Client: A helical glutamate on my target, the bacterial ribosomal silencing factor RsfS, faces both arginines and another glutamate from my antibody Fv.

The target is: MEARKKALLAARLAEERKAEDVVVLDMRKVANFCDYFVICSAASQRRAAAIAELIEETFDQHGLVLKSVEGKREGVWILLDYSDIVIHIFFKDVRDYYSLDRLWADAKKVNVRGSRKTTPVTP

The starting Fv is: VH: EVQLVQSGAEVKKPGASVKVSCKASGYTSTKSVVHWVRQAPGQGLEWIGGILPVFDEAKYRQKFQGRVTMTADTSTSTVYMELSSLRSEDTAVYYCARKEQIERGGRISLAIAVWGQGTLVTVSS VL: DVQVTQSPSSLSASVGDRVTITCRSSQSLLSRTGRQRLSWYLHKPGKAPQLLIYEASNRASGVPDRFSGSGSGTDFTLTISSLQPEDFATYYCMQTLQTPYTFGQGTKVEIK

Here is the predicted structure of the unmutated complex.
Amino acid sequence: MEARKKALLAARLAEERKAEDVVVLDMRKVANFCDYFVICSAASQRRAAAIAELIEETFDQHGLVLKSVEGKREGVWILLDYSDIVIHIFFKDVRDYYSLDRLWADAKKVNVRGSRKTTPVTP
Amino acid sequence: EVQLVQSGAEVKKPGASVKVSCKASGYTSTKSVVHWVRQAPGQGLEWIGGILPVFDEAKYRQKFQGRVTMTADTSTSTVYMELSSLRSEDTAVYYCARKEQIERGGRISLAIAVWGQGTLVTVSS
Amino acid sequence: DVQVTQSPSSLSASVGDRVTITCRSSQSLLSRTGRQRLSWYLHKPGKAPQLLIYEASNRASGVPDRFSGSGSGTDFTLTISSLQPEDFATYYCMQTLQTPYTFGQGTKVEIK
Repeated sequence: MEARKKALLAARLAEERKAEDVVVLDMRKVANFCDYFVICSAASQRRAAAIAELIEETFDQHGLVLKSVEGKREGVWILLDYSDIVIHIFFKDVRDYYSLDRLWADAKKVNVRGSRKTTPVTP
Repeated sequence: EVQLVQSGAEVKKPGASVKVSCKASGYTSTKSVVHWVRQAPGQGLEWIGGILPVFDEAKYRQKFQGRVTMTADTSTSTVYMELSSLRSEDTAVYYCARKEQIERGGRISLAIAVWGQGTLVTVSS
Repeated sequence: DVQVTQSPSSLSASVGDRVTITCRSSQSLLSRTGRQRLSWYLHKPGKAPQLLIYEASNRASGVPDRFSGSGSGTDFTLTISSLQPEDFATYYCMQTLQTPYTFGQGTKVEIK
């Protein structure tokens, strides 16, 4: 599965589990260690862990191999490293403190709803 | 509560095609794979393939490759399976089924738990 | 491809009997996330398959306590602790470690 599609799938899975402030960053022009970041927040540490688990279970069933995971037990800042994409899940109270959005402000944001069509324009 | 509702029974001649629909009612996720499974008379269950609706991407069991096409229309929460070049051995009940998230003890599992009612396809001369 | 084989192909038992069905896989069904990718289904003629057990040992919602699953790796068991009249059906194991997903050939349970 292509890196952009993996990032978008992770973002949409996070939204399905009620993640907040979901952002996908195109890192290809600003870093050499991955192609995309997925960054989101959860209303509780328990929800952060649930988002991570859904992404892990879904990606495993698609044959995608997790390179490393950090912070999952605590649920404060969870990092899922799939090599060409890196997923960051924050307990929302600490997202601004770590300032990843500002650190990578030069990265281009990817439209999470980049599916085209057939979506009717809201009435 | 999600329900899957399939299109009605079909009678087809050998060499024709059939397109079976599977519509989700209630909340639905385009990020959950929808699987198709069939049972021919006197036989066990056989997986045909699955489609990931969010990307309209499908995988098929090799014996159906080239004869089966799965598509999704996310605006109507409907997936389709089309089987072409029908033969008498394609007579079967065709089911759609979806993976569901199951929360238990703080863990999330994915299991194929919600099934459509089945669509009988009869291929006869 | 991963193959799964059930035993027995059929059995007859009385109400109240303990019934055991086995499923053997051609390779380990342990996922990279530590889950056993094996499910059990109940199937009656004219009805959709019903999920009984997922991840080898977890009962699905609404499934009676008399159904239990066990096993890991390549060997799995479905147990019905006290067979009831409504348990007459064909039972299937299914592996979901990798595509193509595959079912066992089925075990038909008949009530004497």

Consultant: That is E57. I mark antibody residues H: for heavy or L: for light, leave target residues unprefixed, and number each chain sequentially. All the structures and outcomes I describe are computed predictions rather than measurements.

Client: H:Q101 hydrogen-bonds to E16 and R17 and touches L54, while H:I108 rests against R17, A50 and L54, both from CDR-H3. Should I prioritize H:Q101->S + H:I108->S?

Consultant: No, deprioritize it; predicted binding falls sharply. No reliable pose emerges. The short serines probably sacrifice packing, but this candidate cannot separate their effects.

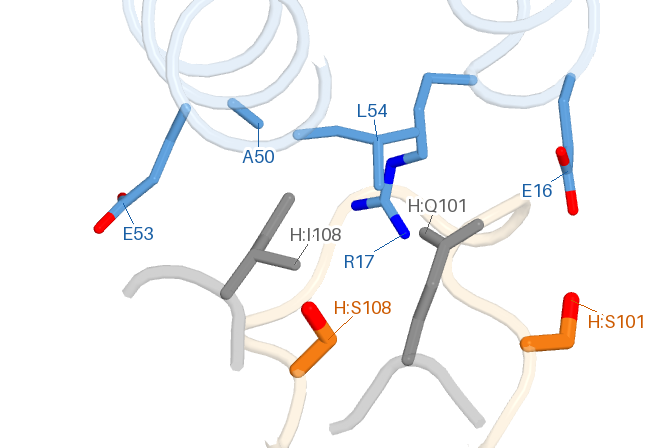
H:Q101->S + H:I108->S is overlaid on the starting pose near E16, R17 and L54, with old side chains gray, new ones orange and target residues blue. In every panel, a dashed line is a polar contact in that particular model; the text counts only contacts that most of the models share.

Client: Would H:I108->A alone, at that contact with R17, A50 and L54, be a step backward?

Consultant: Yes, modelled binding worsens greatly, and the antibody's placement is uncertain. Alanine is nonpolar too, so isoleucine's reach across this patch seems to matter.

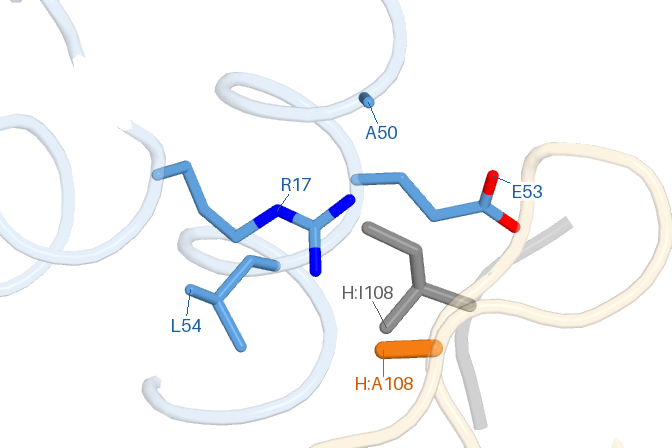
H:I108->A is overlaid on the starting pose beside R17, A50, E53 and L54.

Client: In CDR-L1, L:R37 forms salt bridges with E57 and D60 and leans on Q61. Is L:R37->N a gain-of-affinity edit?

Consultant: No, it greatly reduces predicted affinity. There is no dependable complex to inspect, but short, neutral asparagine presumably cannot replace arginine against those acids.

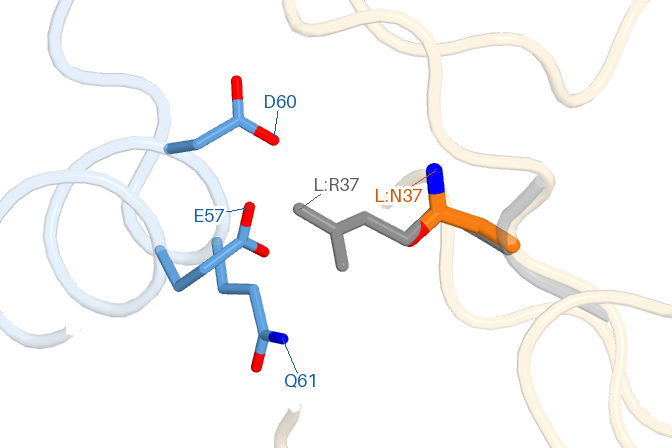
L:R37->N is overlaid on the starting pose beside E57, D60 and Q61.

Client: Nearby, L:T33 hydrogen-bonds to E57 and contacts D60. Does L:T33->I represent an improvement in binding?

Consultant: Yes, a large predicted improvement, making it the current lead. Isoleucine gives up the hydrogen bond but stays against D60. Elsewhere, H:I108 gains contact with E53, and H:L110 gains backbone hydrogen bonds to E57 and Q61, while H:R107 loses its E53 salt bridge and L:R35 its packing against E57. The loops may settle into a better overall fit.

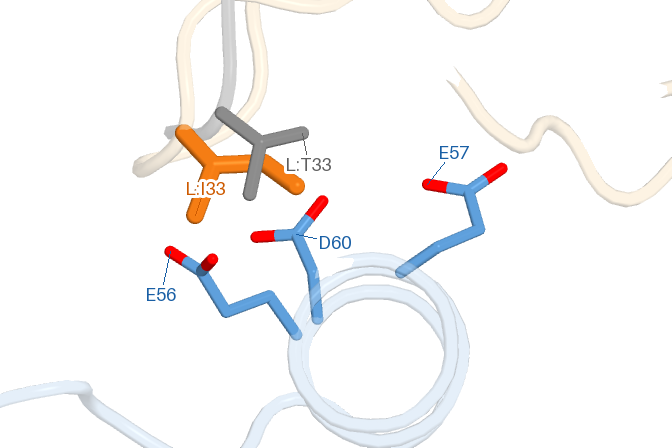
L:T33->I is shown with E56, E57 and D60.

Client: Besides those backbone bonds, H:L110 in CDR-H3 nestles against E57, T58 and Q61. How would H:L110->Y change the interaction?

Consultant: It is predicted to weaken it severely, leaving no trustworthy pose. Tyrosine's ring may be too bulky for this spot on the helix.

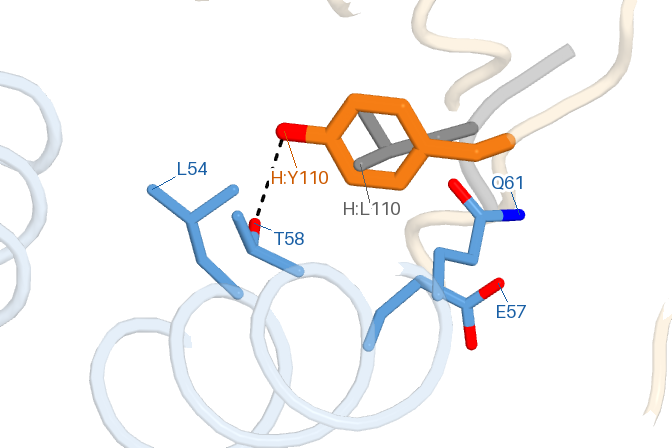
H:L110->Y is shown with L54, E57, T58 and Q61.

Client: H:S32 in CDR-H1 has no consistent target contact. Is H:S32->H expected to enhance or reduce affinity?

Consultant: It is expected to do neither, so serine stays. Histidine only grazes L13, E16, L54 and T58, probably too lightly to matter.

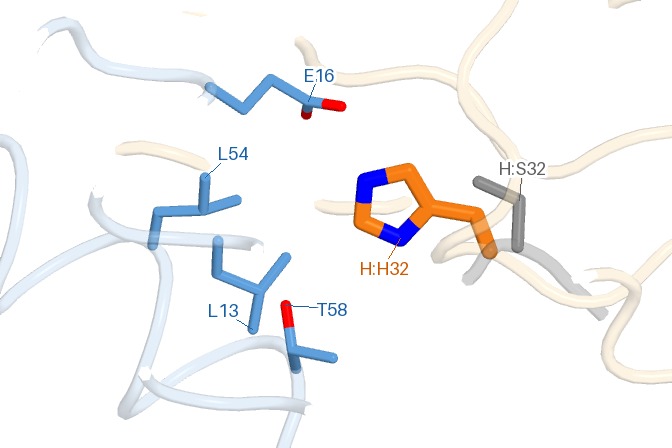
H:S32->H appears beside L13, E16, L54 and T58.

Client: Returning to the leucine against E57, T58 and Q61, should I prioritize H:L110->A?

Consultant: No, deprioritize it; computed binding falls steeply, with no clear bound arrangement. Since both alanine and tyrosine fare badly, the site appears to need something of leucine's size and shape.

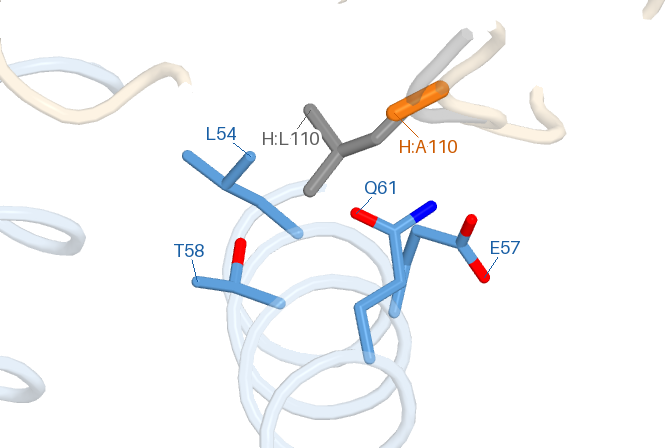
H:L110->A appears beside L54, E57, T58 and Q61.

Client: In the current lead, H:Y27 of CDR-H1 hydrogen-bonds to E16. Would H:Y27->H be a step backward?

Consultant: No, the prediction is more like standing still, and tyrosine remains. Histidine makes no lasting contact, suggesting that this hydrogen bond contributes little.

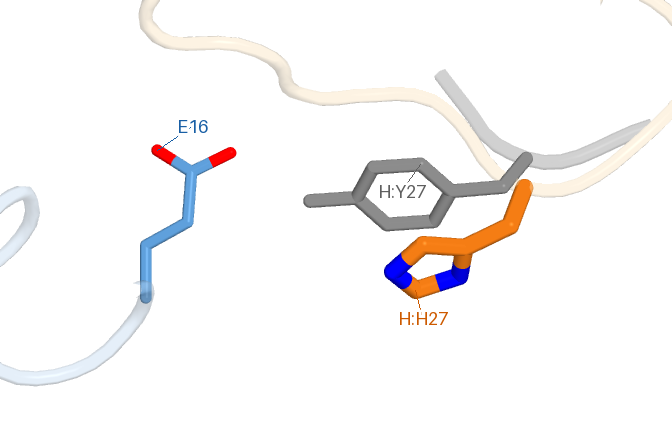
H:Y27->H is shown with E16.

Client: H:S29 in that loop also hydrogen-bonds to E16. Is H:S29->F a gain-of-affinity edit?

Consultant: No, predicted affinity is about the same, so it is not carried forward. Phenylalanine lies against L13 and E16, perhaps trading the hydrogen bond for packing of similar value.

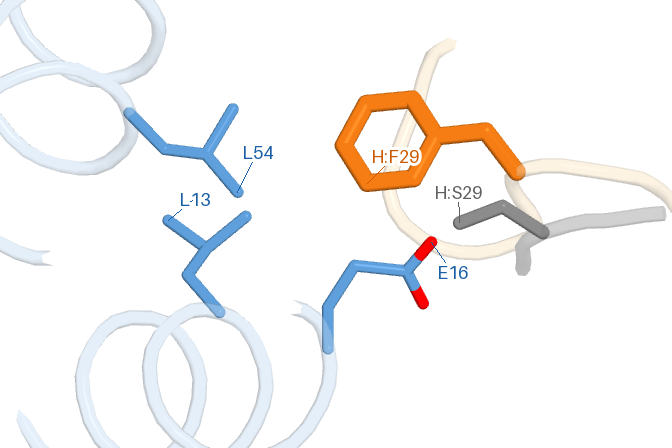
H:S29->F appears beside L13, E16 and L54.

Client: L:I33 touches D60, and L:E55 in CDR-L2 sits near the similarly charged E57. Does L:I33->R + L:E55->H represent an improvement?

Consultant: No, a large predicted regression, and the pose is unresolved. Adding positive charge and removing negative charge looks sensible beside an acidic helix, but may disturb the fit. Either edit, or both, could be responsible.

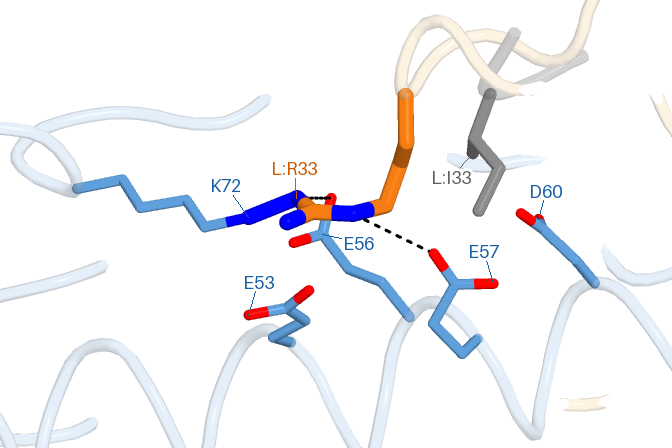
L:I33->R is shown with E53, E56, E57, D60 and K72.

Client: In CDR-H1, H:T30 has no regular target contact and H:V33 just brushes the target's H62. Is H:T30->D + H:V33->T expected to enhance or reduce affinity?

Consultant: It is expected to enhance it, and both edits join the current lead. H:D30 still lacks a steady partner, and H:T33 only skims H62. The contacts do not explain the gain, and neither edit can take sole credit.

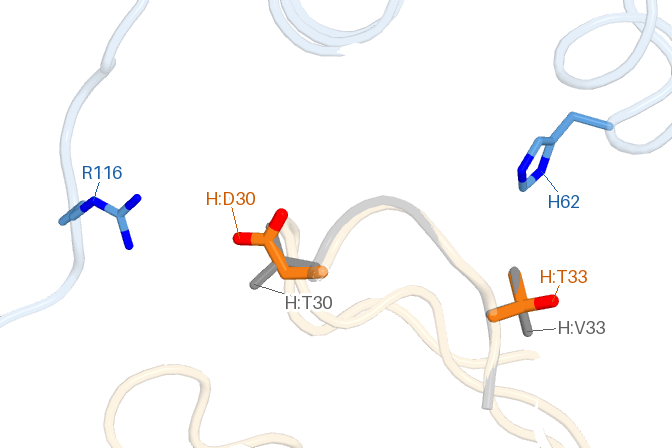
H:T30->D + H:V33->T is shown with the target's H62 and R116.

Client: H:Q101 still hydrogen-bonds to E16 and R17 and touches L54. How would H:Q101->T change the interaction?

Consultant: Going by the prediction, it likely wouldn't change it, so glutamine stays. Threonine keeps only a faint contact with R17, which suggests that glutamine's hydrogen bonds are dispensable.

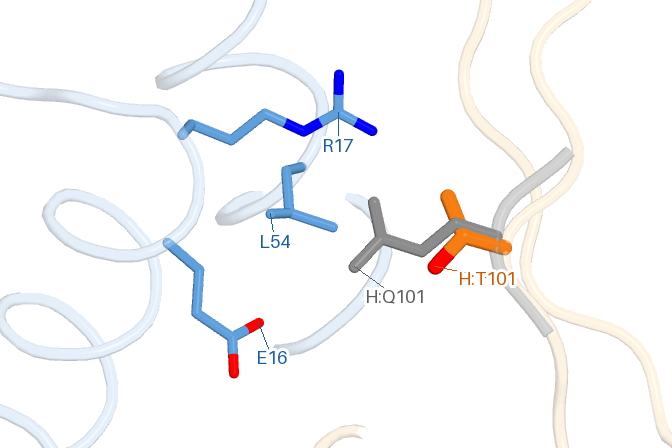
H:Q101->T appears beside E16, R17 and L54.

Client: Should I prioritize H:Q101->I, replacing that same partner of E16, R17 and L54?

Consultant: No particular reason; modelled binding is essentially unchanged, and the current lead stands. Isoleucine keeps the L54 contact, and H:D56 gains packing and a salt bridge with K117 without evident benefit. This tolerance hints that the double-serine candidate suffers mainly from losing H:I108, although H:Q101->S is never assessed alone.

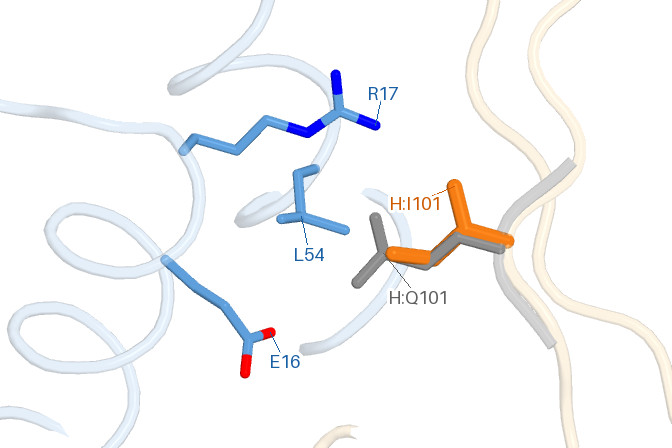
H:Q101->I appears beside E16, R17 and L54.

Client: In the current lead, H:K31 of CDR-H1 lies along L9, R12, L13 and E16, forming a salt bridge with E16. Would H:K31->L be a step backward?

Consultant: No, a predicted step forward, and it becomes the current lead. Leucine packs against R12, L13 and E16, without the salt bridge or the L9 contact. Meanwhile H:D30 gains a salt bridge with R12, and H:V54 loses touch with that arginine. A nonpolar side chain may suit the surface around L13 better, and the new charge pair may also help.

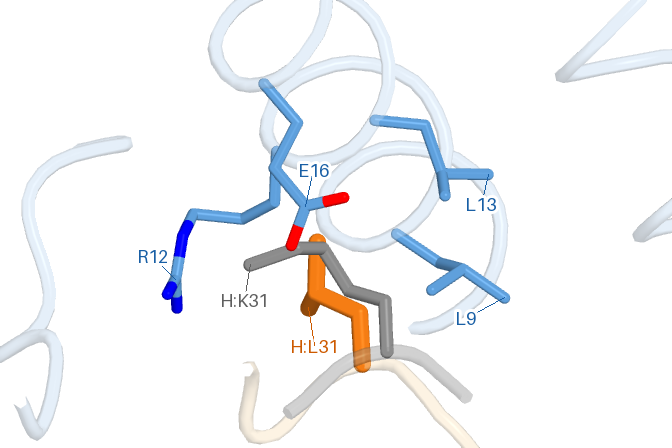
H:K31->L is shown with L9, R12, L13 and E16.

Client: Which candidate ranks highest overall?

Consultant: The one carrying L:T33->I + H:T30->D + H:V33->T + H:K31->L. Its predicted binding is far better than the starting design's, and its interface is modelled with confidence.

Its sequence is: VH: EVQLVQSGAEVKKPGASVKVSCKASGYTSDLSTVHWVRQAPGQGLEWIGGILPVFDEAKYRQKFQGRVTMTADTSTSTVYMELSSLRSEDTAVYYCARKEQIERGGRISLAIAVWGQGTLVTVSS VL: DVQVTQSPSSLSASVGDRVTITCRSSQSLLSRIGRQRLSWYLHKPGKAPQLLIYEASNRASGVPDRFSGSGSGTDFTLTISSLQPEDFATYYCMQTLQTPYTFGQGTKVEIK

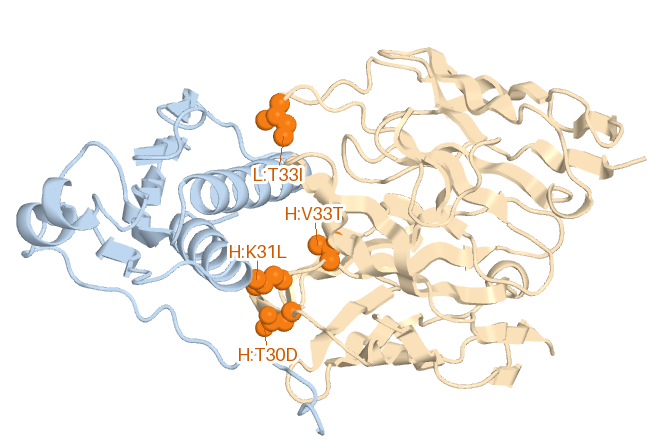
The whole final complex shows the target in pale blue and the antibody in pale orange, with side chains that differ from the start as orange spheres.

Client: So what does this target want from a binder?

Consultant: The predictions favor well-fitted aliphatic side chains in CDR-H3: isoleucine at H:108 against R17, A50, E53 and L54, and leucine at H:110 against E57, T58 and Q61. They also favor arginine at L:37 facing E57 and D60. L:R35 pairs with E53 and E57, and H:F55 covers K5, L8 and L9, though no candidate tests either position.

At L:33 and H:31, isoleucine and leucine respectively are preferred even at the cost of a polar bond. H:D30 and H:T33 are favored as a pair, while the edits at H:27, H:29 and H:32, and the single edits at H:101, make little difference.

The predictions argue against shrinking H:I108, making H:L110 much smaller or larger, replacing L:R37 with a short neutral residue, or combining arginine at L:33 with histidine at L:55. Even beside this acidic helix, matching charge appears to be no substitute for fit.